# Mutations in a minibinder against an Acidobacteriota plasmid stabilization protein

The binder covered a surface of a plasmid stabilization protein from an Acidobacteriota bacterium, formed by a strand and its adjoining loop, nearby helices and further loops. All structures and effects described here came from modelling, and none was tested in the laboratory.

Target: MTRIAVRFHPEAEAEYLEALRWYRERSPMTAVRFEAEFSRSVEKIQQAPERWPRYLGDSRRFLLHQFPFEIVYQSSASLVLVLAVAHGHRRPGYWRGRV

Starting binder: SKFLEELKLIFEMGGLDLKDLKNYLKALKENGISEDSAIYKNLKKAYDAFKKSDKAQEKSDETGDQEEDYKARDIYFKKVNKLVDLIEEELEKQ

Co-folded model of the target and the binder:
Amino acid sequence: MTRIAVRFHPEAEAEYLEALRWYRERSPMTAVRFEAEFSRSVEKIQQAPERWPRYLGDSRRFLLHQFPFEIVYQSSASLVLVLAVAHGHRRPGYWRGRV
Amino acid sequence: SKFLEELKLIFEMGGLDLKDLKNYLKALKENGISEDSAIYKNLKKAYDAFKKSDKAQEKSDETGDQEEDYKARDIYFKKVNKLVDLIEEELEKQ
């Protein structure tokens, strides 16, 4: 079992925390579900970084199942770098300046 | 309409499972929204896509092929986005 490091671009971390805050303000139970699915999604990426579909440039994306978010990331042999935690309505590739 | 306003918020939030989606299909009919309506049809398509994604996940873990699962998830969220737009349009008429 390979344990690759996961790091978040500061703007991606901010996007996650902002989404979590949005859910908490409206439904604490939904926020718990979002946090749990997000955590499981990061674990799946960490366990098999090259399994998920390629996206724009050198990125890949992981679509959350129940929530309208995707995790955009890049991977190398030693690191998964999360570039965006993007709501489905955001312009594709808006995060390109973060690499 | 309070029902449509609440429905819009619910689908914007997400976090629904298959049982929730089935219950909202019933709720649409109970609130006078026809099975022939664009709103109902898009929710039905979202339900079908979610169900297909659930079934595809087991196969993708075994085969390593994510295509069917991801295609179904992508369709699901596109139909939910369209559903939200259609509800907003209906609210503007009221």

Each trial mutated the reference, meaning the best binder so far. Mutated residues belonged to the binder, and their contact partners to the target.

## Trial 1: arginine 73 to leucine, phenylalanine 77 to valine

Both positions lay in helix 4. Arg73 hydrogen-bonded to the backbone of target Leu63 and rested against Leu63 and His65, while Phe77 covered the loop from Leu64 to Pro68. The double mutation was predicted to weaken binding, and no reliable complex emerged. Lost hydrogen bonding, reduced aromatic cover or both could have been responsible.

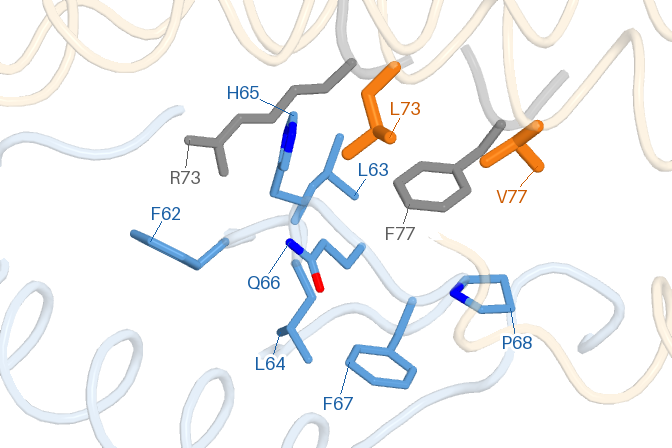
Arginine 73 to leucine and phenylalanine 77 to valine beside target Phe62 to Pro68, with old side chains gray, new ones orange and target residues blue. In every panel, a dashed line is a polar contact in that particular model; only those that persist from model to model count as bonds in the text.

## Trial 2: isoleucine 10 to threonine

Ile10, in helix 1, had no lasting contact with the target. Threonine left predicted binding essentially unchanged, and the starting design remained the reference. The smaller, more polar residue likewise made no steady contact.

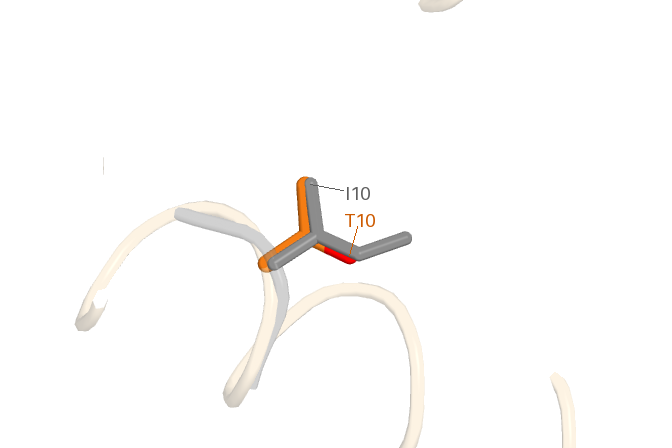
Isoleucine 10 to threonine, with no target residue close enough to draw.

## Trial 3: serine 60 to glycine

Ser60, in helix 3, made a backbone hydrogen bond with target Arg51. By the model, the glycine variant was far more likely to bind, and it became the reference.

Gly60 had no steady contact, but the interface shifted. Binder Met13 reached Ser27, Asp20 paired with Arg33 and Gln57 met His65, while Asp74 lost its salt bridge to Arg61. Arg73 exchanged its bond to Leu63 for bonds to the backbone of Leu64, Phe67 and Phe69. Glycine's small size or flexibility may have let the binder settle more favorably.

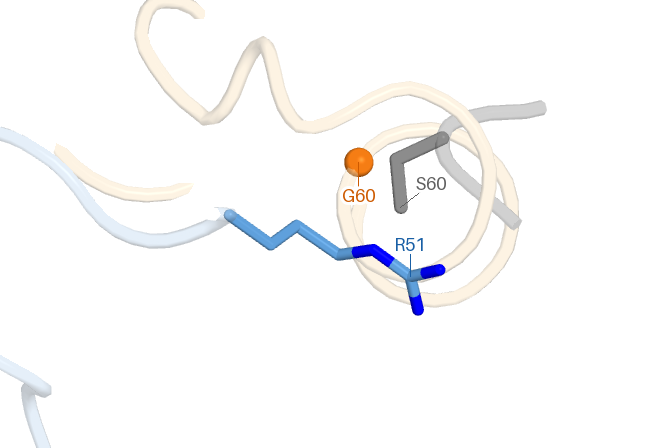
Serine 60 to glycine beside target Arg51.

## Trial 4: glycine 64 to serine, arginine 73 to asparagine

Gly64, in a loop, only grazed target Arg51, whereas Arg73 bonded to the backbone of Leu64, Phe67 and Phe69. Together the mutations were predicted to weaken binding greatly. Ser64 made no steady contact, and of those bonds Asn73 kept only the one to Leu64. Asparagine was probably too short to span the loop, although serine may also have contributed.

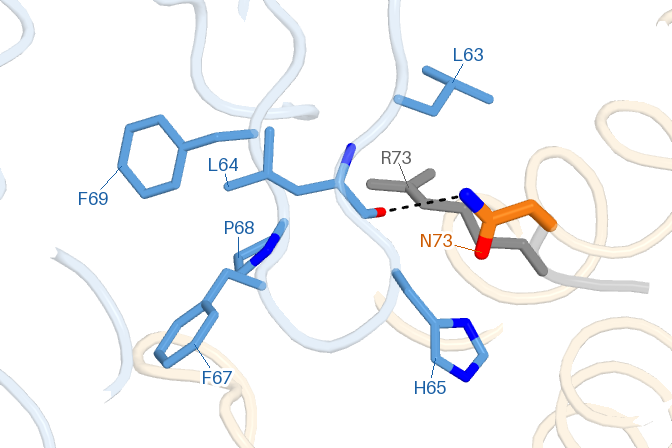
Arginine 73 to asparagine near target Leu63, Leu64, Phe67 and Phe69.

## Trial 5: glycine 15 to tyrosine, tyrosine 70 to phenylalanine

The loop residue Gly15 made backbone hydrogen bonds with target Arg33 and Gln66. Tyr70, in helix 4, lay against Pro53 and Leu63 and bonded to the Leu63 backbone. The model rated this variant much less likely to bind and could not place it with confidence. A ring at position 15 may have crowded a close backbone approach, and Phe70 lacked the hydrogen-bonding hydroxyl; the effects were not separated.

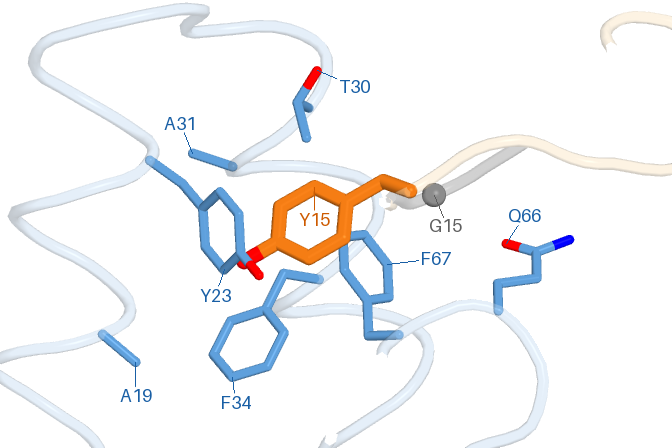
Glycine 15 to tyrosine, laid onto the earlier design's pose, near target Tyr23, Thr30, Phe34 and Gln66.

## Trial 6: glutamine 66 to phenylalanine

Binder Gln66, in the loop before helix 4, rested on target Trp52 and Pro53. Phenylalanine was predicted to weaken binding. The ring kept both partners and added Arg51, but binder Asp61 lost its salt bridge to Lys44, and Gly15 and Asp20 lost their links to Arg33. Accommodating the ring may have cost these polar contacts.

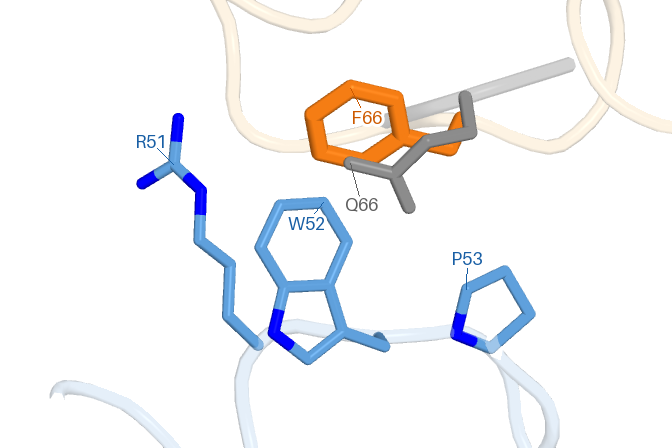
Glutamine 66 to phenylalanine against target Arg51, Trp52 and Pro53.

## Trial 7: leucine 16 to lysine

Leu16, in the loop after helix 1, brushed target Arg33 and Gln66. With lysine, binding became much less likely, by the model. Lys16 still brushed Gln66, and the contacts did not explain so large a decline. Repulsion from Arg33 or lost hydrophobic support for the binder's loop was possible.

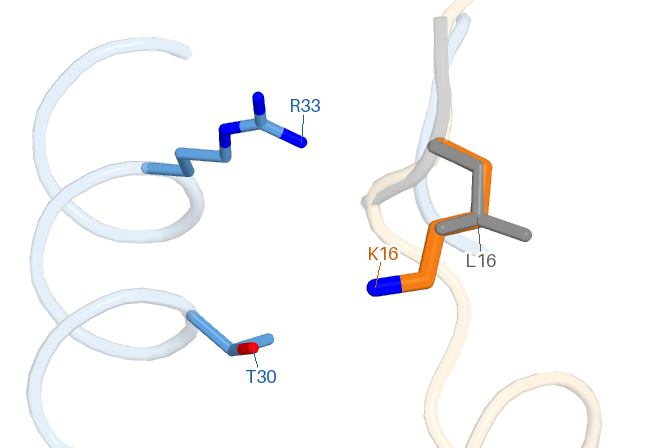
Leucine 16 to lysine near target Thr30 and Arg33.

## Trial 8: aspartate 61 to glutamate, glutamine 66 to phenylalanine

Asp61, in helix 3, formed a salt bridge with target Lys44, made a backbone hydrogen bond with Arg51 and touched Trp52. Binder Gln66 lay on Trp52 and Pro53. This pair was predicted to strengthen binding and was carried forward.

Phe66 covered Arg51, Trp52 and Pro53 as in trial 6, but Glu61 preserved the Lys44 salt bridge. Binder Leu9 also gained contact with Arg26. Only position 61 distinguished the two variants, suggesting that the longer acid could still reach Lys44 with the ring in place. Glutamate was not tried alone.

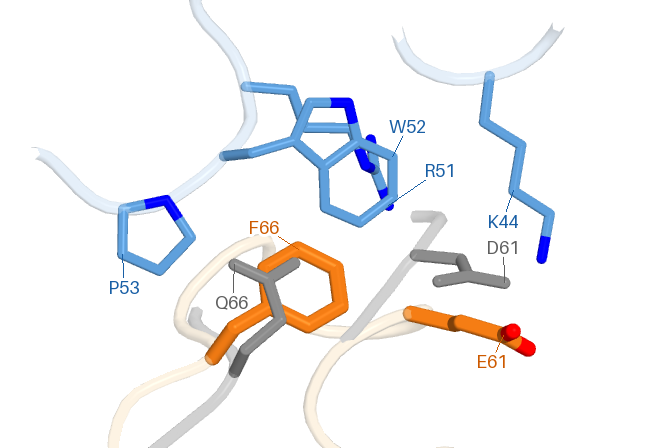
Aspartate 61 to glutamate and glutamine 66 to phenylalanine beside target Lys44, Arg51, Trp52 and Pro53.

## Trial 9: glutamate 61 to phenylalanine, phenylalanine 77 to tyrosine

Glu61 engaged target Lys44 and Arg51, and Phe77 lay over Gln66, Phe67 and Pro68. Predicted binding weakened sharply. Tyr77 added hydrogen bonds to the backbone of Leu64, His65 and Phe67, but Phe61 merely skimmed Arg51, and binder Arg73 lost its bond to Phe67. The missing salt bridge, or competition between Tyr77 and Arg73, could have outweighed the gains.

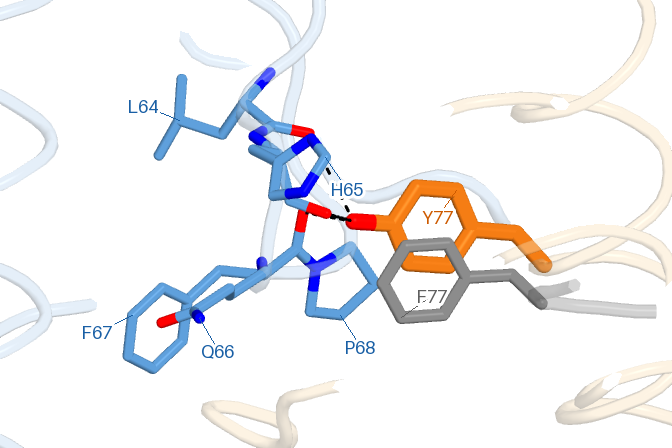
Phenylalanine 77 to tyrosine against target Leu64 to Pro68.

## Trial 10: isoleucine 87 to leucine

Ile87, in helix 4, made no steady target contact. The leucine variant was far less likely to bind, by the model. Leu87 also stayed clear of the target, yet binder Glu61, Gln57 and Leu9 lost contacts with Lys44, His65 and Arg26, respectively. Altered packing within the binder may have spread to the interface.

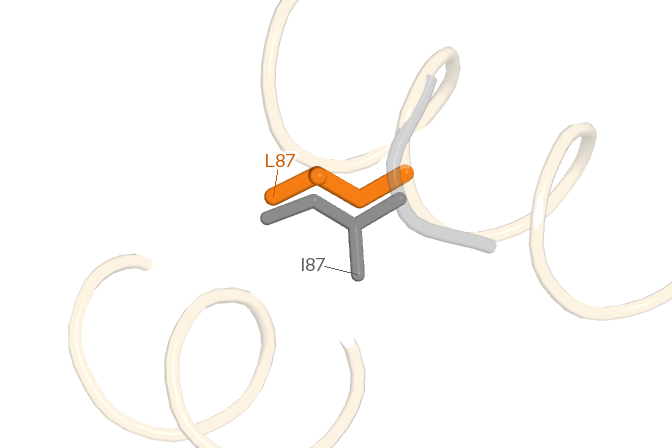
Isoleucine 87 to leucine, with no target residue near enough to show.

## Trial 11: glutamate 61 to proline, arginine 73 to tyrosine

Glu61 paired with target Lys44, and Arg73 held the backbone of Leu64, Phe67 and Phe69. The mutations were predicted to weaken binding severely, leaving no dependable complex. Proline removed the charge and may have distorted helix 3, while tyrosine could hardly reproduce arginine's array of hydrogen-bond donors. Either might have sufficed.

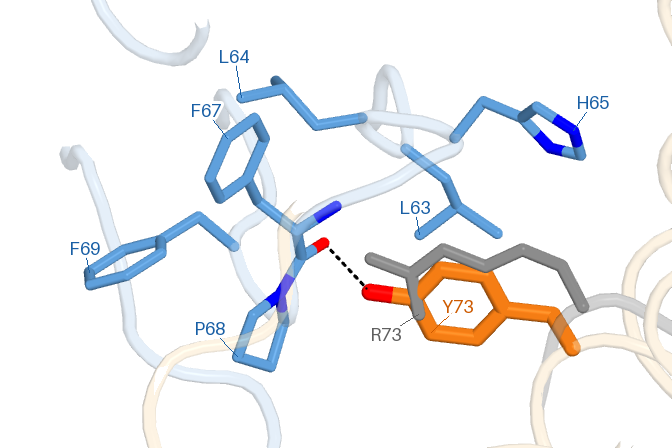
Arginine 73 to tyrosine near target Leu63, Leu64, Phe67 and Phe69.

## Trial 12: phenylalanine 66 to glutamate, phenylalanine 77 to valine

Binder Phe66 covered target Arg51 to Pro53, and Phe77 covered Gln66 to Pro68. The model judged the double mutant far less likely to bind and found no convincing placement. Removing both rings probably stripped away much nonpolar packing, though neither mutation was isolated.

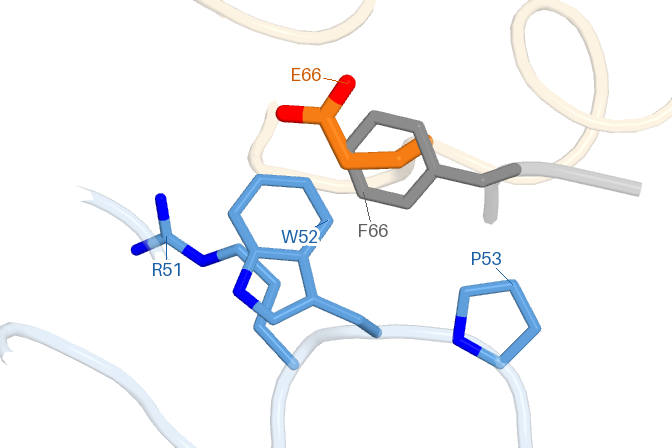
Phenylalanine 66 to glutamate beside target Arg51, Trp52 and Pro53.

## Trial 13: asparagine 81 to lysine

Asn81, in helix 4, hydrogen-bonded to target His89. Lysine was predicted to weaken binding substantially. It touched His89 without that bond, and binder Arg73 lost its bonds to Phe67 and Phe69. A long, positive side chain apparently suited this histidine less well than a short hydrogen-bond acceptor.

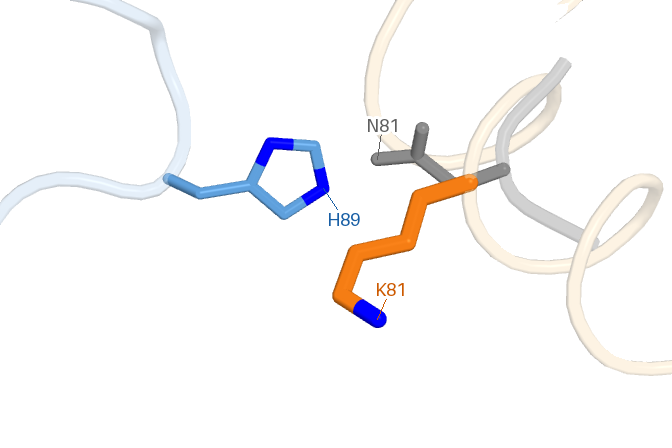
Asparagine 81 to lysine beside target His89.

## Trial 14: leucine 16 to valine, glutamate 61 to lysine

Leu16 lightly touched target Gln66, while Glu61 bonded with Lys44 and Arg51. Binding was much less likely with these mutations, according to the model. Val16 kept the light contact, but Lys61 lost both bonds. Placing a positive charge near two basic residues was a plausible cause, although valine could have shared responsibility.

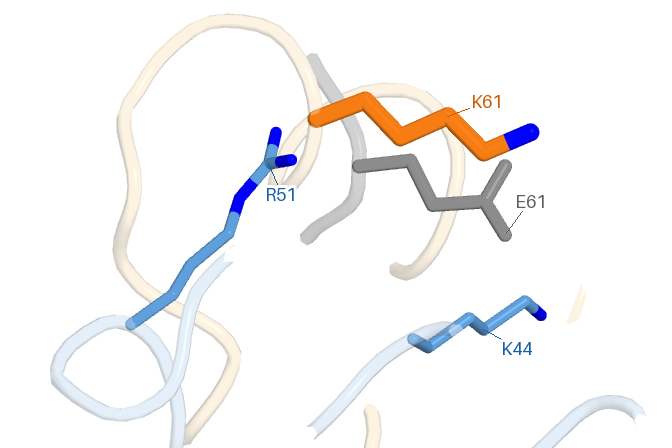
Glutamate 61 to lysine near target Lys44 and Arg51.

## Trial 15: methionine 13 to isoleucine, leucine 16 to tyrosine

Met13, in helix 1, lay against target Trp22, Tyr23, Ser27 and Thr30, and Leu16 grazed Gln66. A large weakening of binding was predicted. Ile13 retained Trp22 and Tyr23 but lost Ser27 and Thr30, while Tyr16 remained peripheral. Branched isoleucine may have lacked methionine's reach, though tyrosine could also have disturbed the binder's loop.

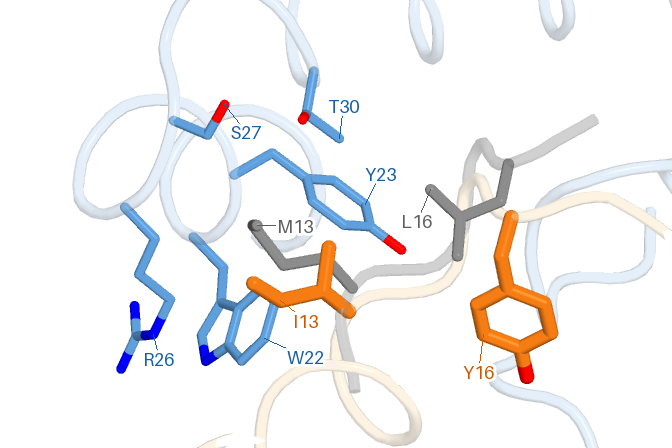
Methionine 13 to isoleucine and leucine 16 to tyrosine near target Trp22, Tyr23, Arg26, Ser27 and Thr30.

## Trial 16: aspartate 69 to tyrosine, asparagine 81 to aspartate

In helix 4, Asp69 had no steady partner, and Asn81 hydrogen-bonded to target His89. The variant was more likely to bind, by the model, and became the reference. Tyr69 stacked against His65 and hydrogen-bonded to it, while Asp81 kept the His89 bond and added packing. Better engagement of either histidine could have explained the gain.

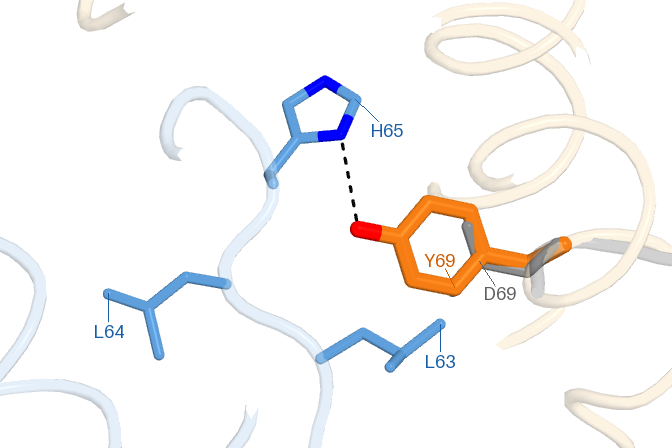
Aspartate 69 to tyrosine near target Leu63, Leu64 and His65.

## The final design

The best design came from trial 16 and carried Gly60, Glu61, Phe66, Tyr69 and Asp81. It had a confidently modelled interface and was predicted to be far more likely to bind than the start.

Final binder: SKFLEELKLIFEMGGLDLKDLKNYLKALKENGISEDSAIYKNLKKAYDAFKKSDKAQEKGEETGDFEEYYKARDIYFKKVDKLVDLIEEELEKQ

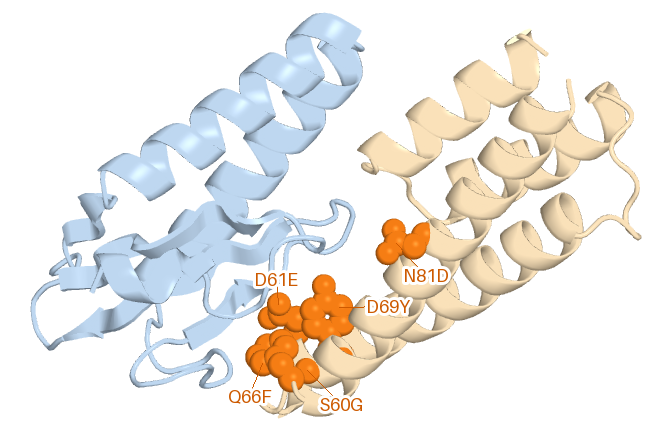
The whole final complex, with the target pale blue, the binder pale orange and side chains differing from the start as orange spheres.

## What this target wants from a binder

The predictions favored close engagement of the target from Arg61 to Phe69. Binder Arg73 and Tyr70 supplied hydrogen bonds to its backbone, Phe77 gave aromatic cover, and Phe50, Asp54, Gln57 and Tyr69 surrounded His65. On the binder's other segments, flexible Met13 lay along target Trp22 to Thr30, and Gly15 allowed backbone pairing with Gln66.

The model also preferred glycine over serine at binder position 60, an acid at 61 facing Lys44 and Arg51, and a short hydrogen-bond acceptor at 81 facing His89. Phenylalanine at 66, over Trp52 and Pro53, was favored with glutamate at 61 but not with aspartate.

The predictions argued against lysine at binder positions 16 and 81, and against leucine at 87 despite its lack of target contact. Variants that removed the acid at 61 or replaced Met13, Gly15, Tyr70, Arg73 or Phe77 also fared worse, although those mutations were only tried in pairs.